# Side-chain replacements in a nanobody against a bacterial GIY-YIG protein

A leucine on one strand of the target, a bacterial GIY-YIG domain-containing protein, offers both a nonpolar side chain for packing and a backbone open to hydrogen bonding. The starting nanobody engages both.

Target sequence: MVFFVYILQSLKDRSFYVGVSHNPEERLEKHNRPHKGYTGRKQPWVLVYTETFPTKTEALKRENFIKAQKSRVFIENLIKGSSAG

Starting nanobody: QGQLVESGGGLVQPGGSLRLSCADAGDIIRFFSMAWYRQAPGKERELVARISRSGSTKYADFVKGRFTISRDNAKSTLYLQMNSLKPEDTAMYYCARVNIYLGYPDVIFYWGQGTRVTVSA

Predicted complex (target, then binder):
Amino acid sequence: MVFFVYILQSLKDRSFYVGVSHNPEERLEKHNRPHKGYTGRKQPWVLVYTETFPTKTEALKRENFIKAQKSRVFIENLIKGSSAG
Amino acid sequence: QGQLVESGGGLVQPGGSLRLSCADAGDIIRFFSMAWYRQAPGKERELVARISRSGSTKYADFVKGRFTISRDNAKSTLYLQMNSLKPEDTAMYYCARVNIYLGYPDVIFYWGQGTRVTVSA
Repeated sequence: MVFFVYILQSLKDRSFYVGVSHNPEERLEKHNRPHKGYTGRKQPWVLVYTETFPTKTEALKRENFIKAQKSRVFIENLIKGSSAG
Repeated sequence: QGQLVESGGGLVQPGGSLRLSCADAGDIIRFFSMAWYRQAPGKERELVARISRSGSTKYADFVKGRFTISRDNAKSTLYLQMNSLKPEDTAMYYCARVNIYLGYPDVIFYWGQGTRVTVSA
């Protein structure tokens, strides 16, 4: 089973959301359905980055690392580098 | 992160055909909507065709039934069959992972390296 670290960007205010899922497109659809809370106030969201892992534990570790940087520039560099191959 | 690698481009005469392929080394194509974009010299990238995870397709107006997008999730490959090629189709062609949100422009979050198509007499 493949696990994804994914990053969404709000089209409303350009903020980022980092998450883990085995199906990032399904998670994106849920974030864009009407709901209360952080992601509900900033709809719509678009998927801007994915990274794959063979286990959930590895994906969660990577998610925590990305969040721990507390850096918009760090996230922007991840996105920029992902299409370079 | 799984590279997208396009192939099948080349030189072809007007009226000819080419089949472009886009291989996903990461084997994750089934999780995403996919698209072909093209960029002619001095122009911006423009949508050629896109295909959703469920197989629904959309084509740019200039395609006019000449091209067919398809996907083979088992082979982790995206295709573009191009028929009745015209000099105006000369461009670099890119495979892309895209997210589709009705009422908004499509958003590309991963680009392939591209394959060149040249249509000339």

That leucine is target Leu47. The nanobody's CDR3 loop covers its strand, CDR1 lies over target Phe4, and CDR2 meets a polar patch around target Glu25. Numbering runs sequentially along each chain, not by an antibody scheme. All structures and binding effects here are computed predictions, not measurements. Each design modifies, and is compared with, the best design so far, initially the starting nanobody.

Design 1. Nanobody phenylalanine 32 changes to asparagine and phenylalanine 109 to methionine. Phe32 rests on target Phe4, Pro24, Glu25, Leu47 and Thr50, and Phe109 on target Leu47 and Val48. The pair is expected to hurt binding severely. No reliable pose emerges; a small polar side chain probably cannot match Phe32's broad packing, though either replacement could be responsible.

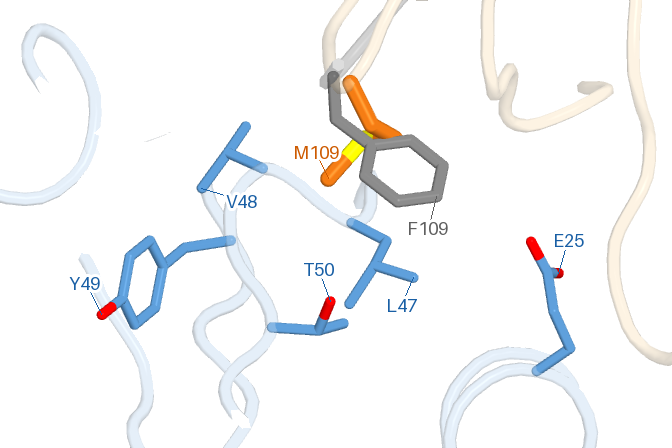
Phenylalanine 109 to methionine, overlaid on the earlier pose, with the old side chain gray, the new one orange and target residues, including Leu47 and Val48, blue. The close-ups each come from a single predicted structure, whose polar contacts are dashed; the text goes by what most predictions agree on, which may be fewer bonds.

Design 2. Isoleucine 28 and phenylalanine 32 both change to arginine. Ile28 touches target Phe4 and Thr52, while Phe32 spans target Phe4, Leu47 and their neighbors. These replacements are expected to hurt greatly. The binding geometry is unresolved, plausibly because charged groups suit this largely nonpolar patch poorly.

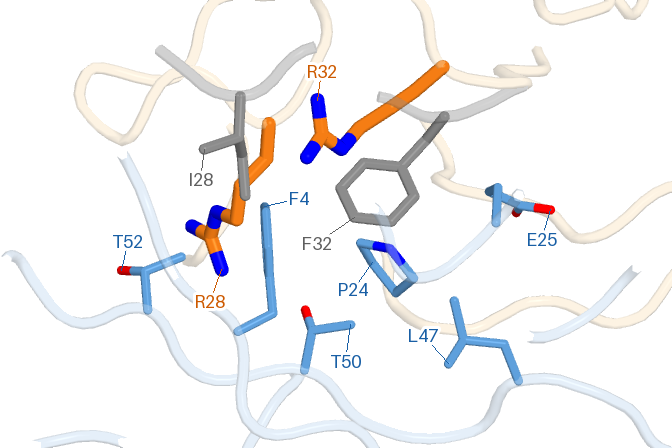
Isoleucine 28 and phenylalanine 32 to arginine, overlaid on the earlier pose near target Phe4, Leu47 and Thr52.

Design 3. In CDR3, tyrosine 110, which lies against target Ser82, changes to leucine. This alone is expected to hurt badly. The nanobody has no dependable placement, suggesting that the ring or its hydroxyl matters near the target's C-terminus.

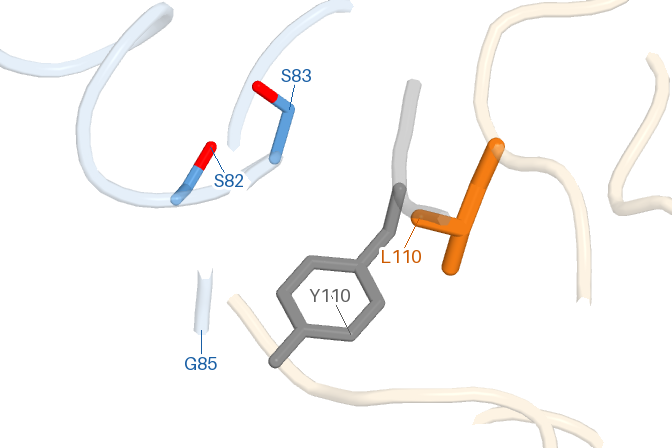
Tyrosine 110 to leucine, beside target Ser82, Ser83 and Gly85.

Design 4. Isoleucine 28 changes to leucine and phenylalanine 31 to arginine. Both original residues touch target Phe4, with Ile28 also reaching target Thr52 and Phe31 target Asn23. The combination is expected to hurt substantially. Its contacts are uncertain, but poorer packing around Phe4 is a possible cause.

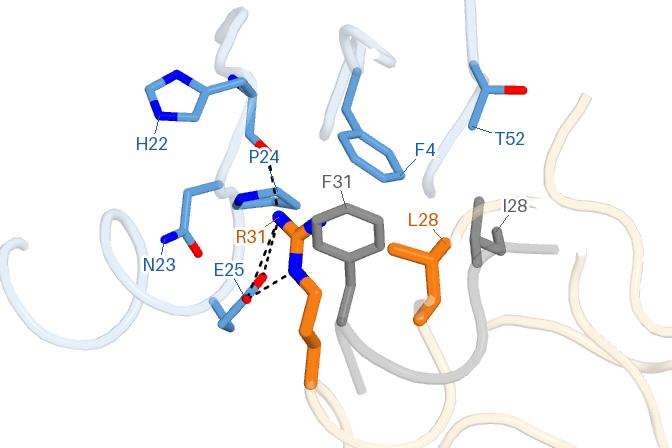
Isoleucine 28 to leucine and phenylalanine 31 to arginine, near target Phe4, Asn23 and Thr52.

Design 5. Phenylalanine 109, which covers target Leu47 and Val48, changes to alanine. The replacement is expected to hurt sharply. No convincing complex results, probably because a methyl group is too short to cover these hydrophobic residues.

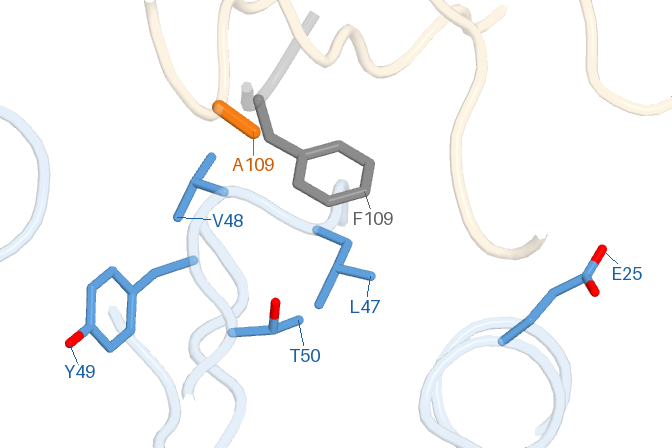
Phenylalanine 109 to alanine, beside target Leu47 and Val48.

Design 6. Phenylalanine 31 changes to valine and valine 107 to isoleucine. Phe31 meets target Phe4 and Asn23, and Val107 meets target Val46. Together the replacements are expected to hurt. The pose is uncertain, and either lost aromatic surface or added bulk could contribute.

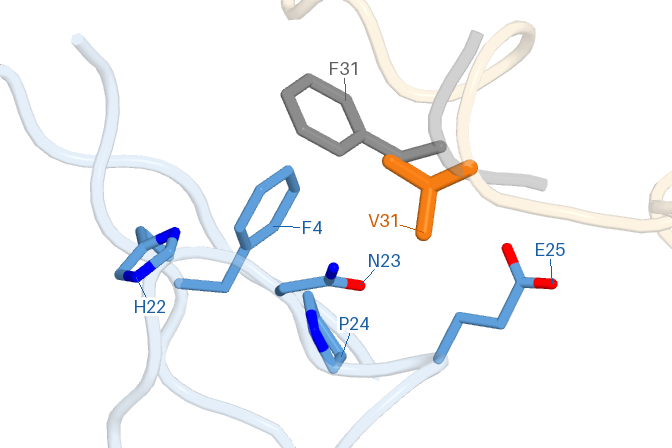
Phenylalanine 31 to valine, near target Phe4 and Asn23.

Design 7. Tyrosine 104, in contact with target Leu11 and Pro44, changes to glutamine, and tyrosine 110, against target Ser82, to leucine. This is expected to hurt severely and yields no trustworthy pose. Leu110 is already damaging alone in design 3, so the glutamine's effect is unknown.

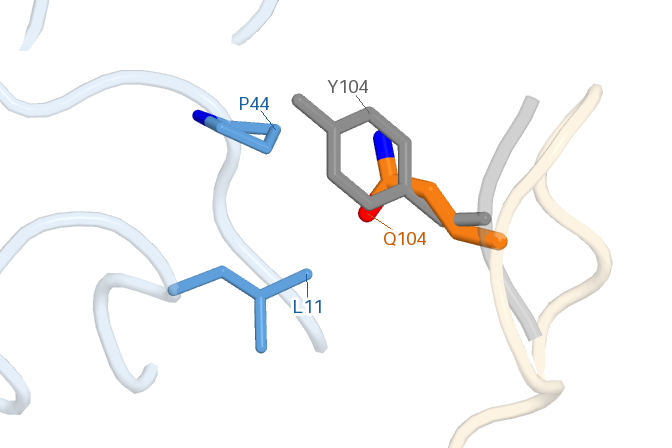
Tyrosine 104 to glutamine, overlaid on the earlier pose near target Leu11 and Pro44.

Design 8. Valine 98, which grazes target Glu25, changes to leucine, and phenylalanine 109, on target Leu47 and Val48, to tryptophan. Enlarging both is expected to hurt. Crowding is plausible, although no reliable structure is available to show it.

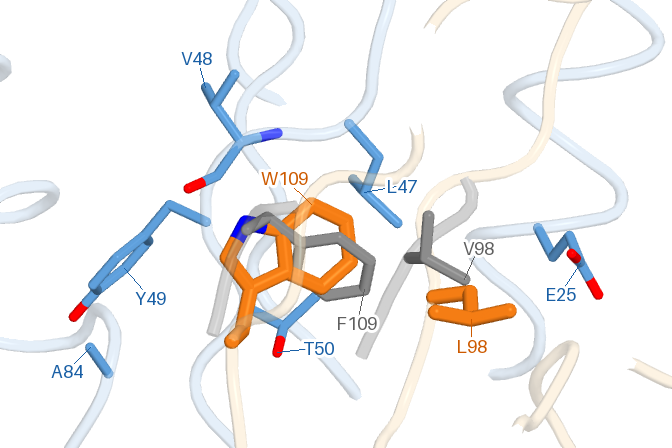
Valine 98 to leucine and phenylalanine 109 to tryptophan, near target Glu25, Leu47 and Val48.

Design 9. Tyrosine 101, touching target Asn32 and Pro44, changes to leucine, and phenylalanine 109, touching target Leu47 and Val48, to isoleucine. The pair is expected to make little difference and is not carried forward. Leu101 keeps only target Pro44 and Ile109 only target Leu47, while nanobody Arg53 gains a salt bridge to target Glu25. Aliphatic side chains may suffice here, or opposing effects may cancel.

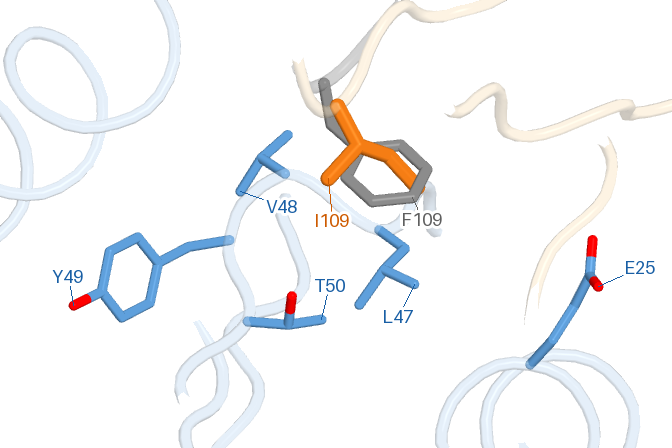
Phenylalanine 109 to isoleucine, beside target Leu47 and Val48.

Design 10. Asparagine 99 changes to isoleucine and phenylalanine 109 to asparagine. Asn99 touches target Val46 and Leu47 and hydrogen-bonds to the latter's backbone; Phe109 covers target Leu47 and Val48. The changes are expected to hurt greatly, leaving the pose unsettled. Both look mismatched, since isoleucine's side chain cannot hydrogen-bond and asparagine offers little hydrophobic surface.

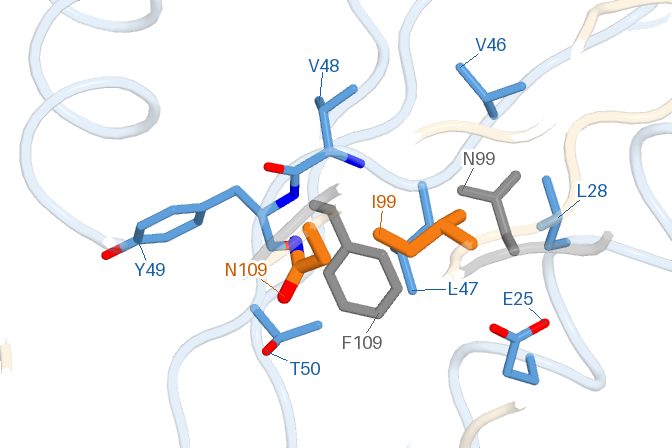
Asparagine 99 to isoleucine and phenylalanine 109 to asparagine, overlaid on the earlier pose near target Val46, Leu47 and Val48.

Design 11. Arginine 53 changes to asparagine and asparagine 99 to aspartate. Arg53 hydrogen-bonds to target Asn23, leans on Glu25 and forms a salt bridge with Glu29; Asn99 engages target Val46 and Leu47. These replacements are expected to hurt badly. No firm pose emerges, perhaps partly because aspartate's charged side chain cannot donate a hydrogen bond to the target backbone.

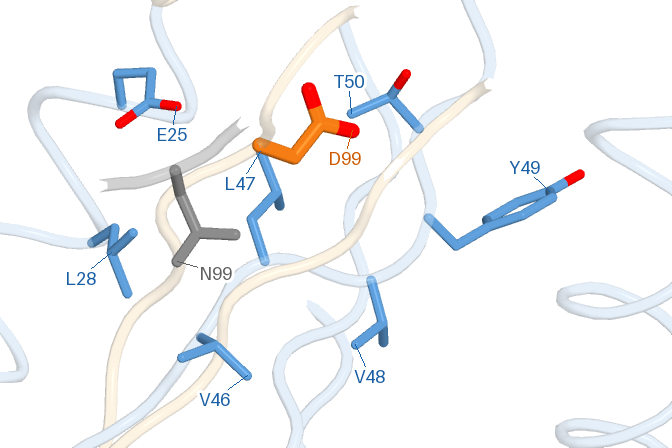
Asparagine 99 to aspartate, overlaid on the earlier pose near target Glu25, Val46 and Leu47.

Design 12. Valine 98, in marginal contact with target Glu25, changes to tyrosine. The replacement is expected to hurt substantially. The nanobody cannot be placed reliably, possibly because the large ring distorts the base of CDR3.

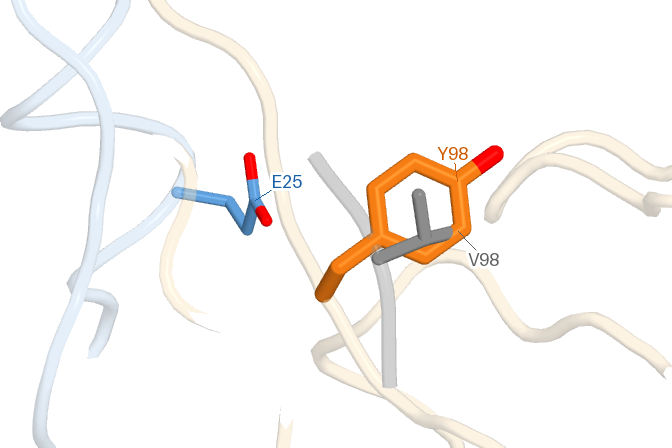
Valine 98 to tyrosine, overlaid on the earlier pose near target Glu25.

Design 13. Isoleucine 29, which has no persistent target contact, changes to leucine, and arginine 53, which engages target Asn23, Glu25 and Glu29, to serine. The pair is expected to help, and this becomes the best design so far. Leu29 still makes no consistent contact, while Ser53 hydrogen-bonds to target Glu25. A compact hydroxyl may suit this patch despite the lost salt bridge, but Leu29 could also contribute by shaping CDR1.

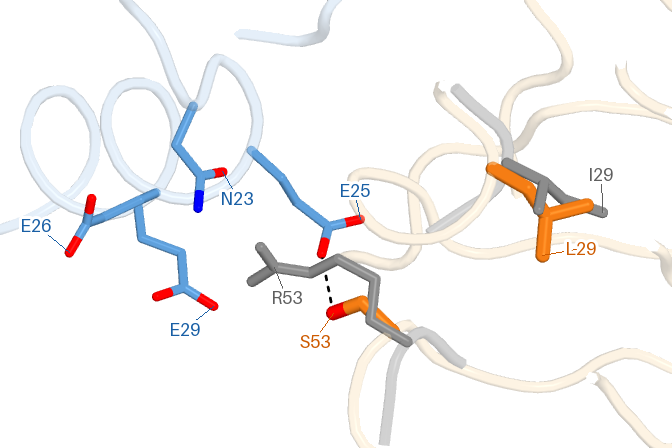
Isoleucine 29 to leucine and arginine 53 to serine, with target Asn23, Glu25 and Glu29.

Design 14. With Leu29 and Ser53 in place, phenylalanine 109, on target Leu47 and Val48, changes to leucine. This is expected to help greatly and is carried forward. Leu109 keeps both contacts. Nanobody Tyr101 gains target Leu11 and Val46, and Val107 gains target Val48, although Tyr104 leaves target Pro44. Leucine probably lets CDR3 settle closer while preserving hydrophobic coverage that alanine cannot supply.

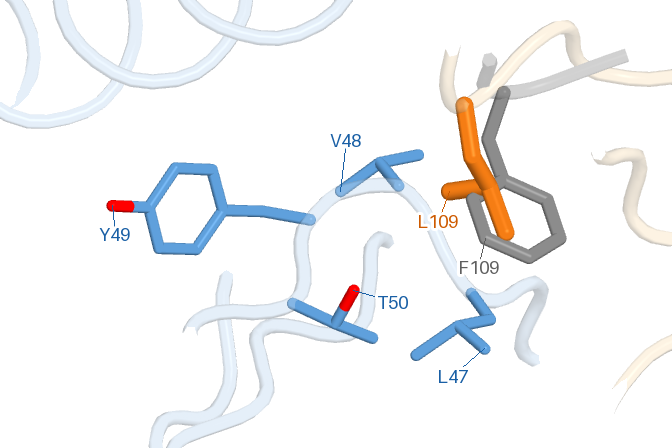
Phenylalanine 109 to leucine, beside target Leu47 and Val48.

Design 15. Valine 98, which only brushes target Glu25, changes to leucine. The replacement is expected to hurt severely. Leu98 remains peripheral, but nanobody Phe32 loses target Leu47, Tyr101 loses target Leu11, and Ser33 loses its hydrogen bond to target Glu25. Tyr104 and Tyr110 regain target Pro44 and Ser82, respectively. As with tyrosine here, extra bulk may displace the surrounding loops.

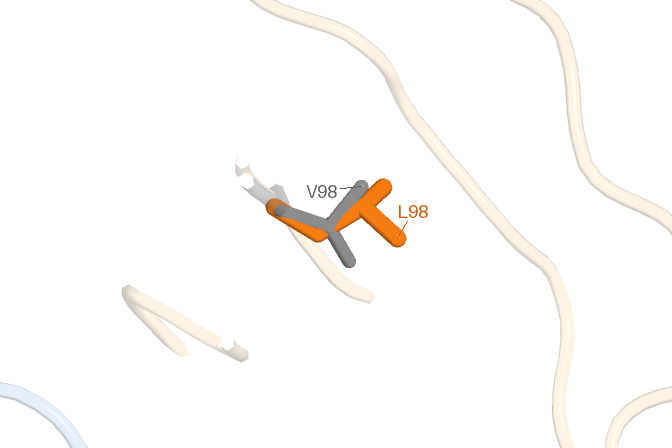
Valine 98 to leucine, with no target residue near enough to draw.

Design 16. Serine 53, hydrogen-bonded to target Glu25, changes to glycine, and leucine 109, on target Leu47 and Val48, to phenylalanine. Together they are expected to hurt sharply. Gly53 makes no lasting contact, and although Phe109 keeps both partners, the contacts gained in design 14 disappear. Nanobody Tyr101, Tyr104 and Tyr110 return to target Asn32, Pro44 and Ser82, respectively. This reversal suggests that the ring repositions CDR3, though the missing hydroxyl may also matter.

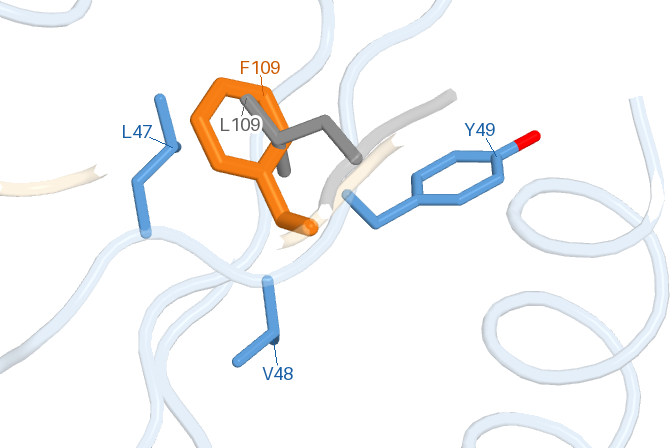
Leucine 109 to phenylalanine, beside target Leu47, Val48 and Tyr49.

Design 17. Tyrosine 101, nestled against target Leu11, Pro44 and Val46, changes to valine. Shortening it is expected to hurt. Val101 keeps only target Val46, nanobody Tyr110 loses target Gly85, and Trp111 loses its backbone hydrogen bond with target Ser83. Valine probably lacks the reach to Pro44 that tyrosine and leucine share.

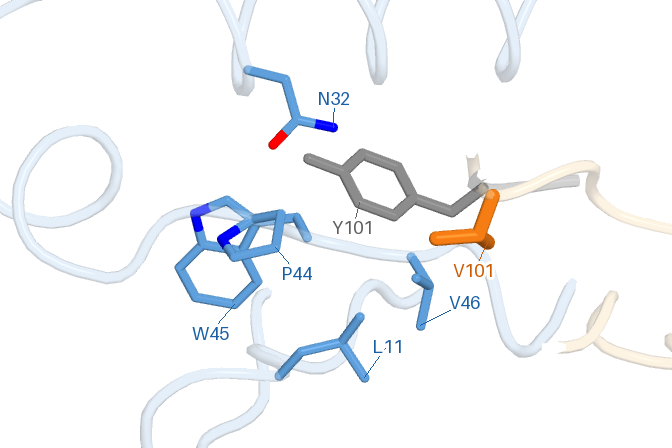
Tyrosine 101 to valine, near target Leu11, Pro44 and Val46.

The best design overall is design 14, which combines isoleucine 29 to leucine, arginine 53 to serine and phenylalanine 109 to leucine. Its interface is modelled with confidence, and it is predicted to bind far better than the starting nanobody.

Final nanobody: QGQLVESGGGLVQPGGSLRLSCADAGDILRFFSMAWYRQAPGKERELVARISSSGSTKYADFVKGRFTISRDNAKSTLYLQMNSLKPEDTAMYYCARVNIYLGYPDVILYWGQGTRVTVSA

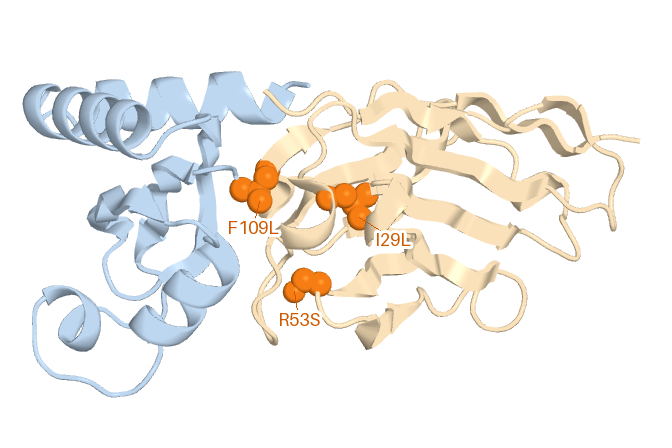
The final complex, with the target pale blue, the nanobody pale orange and side chains that differ from the start as orange spheres.

The predictions favor a binder that fits closely over target Val46, Leu47 and Val48. In the nanobody, this means a medium-sized hydrophobic side chain at 109, best met by leucine, with Val107 alongside and the Asn99 amide bonded to the target backbone. Tyrosine is favored at 101, where it joins Tyr104 on target Leu11, and at 110, near the target's C-terminus. Nonpolar Ile28, Phe31 and Phe32 surround target Phe4, although these positions are varied only in paired replacements. Small hydrogen-bonding residues, Ser33 and Ser53, serve target Glu25.

The predictions disfavor enlarging nanobody Val98, cutting position 109 down to alanine, and placing valine at 101 or leucine at 110. Less directly, they argue against polar or charged side chains facing target Phe4 and against giving up the amide at 99.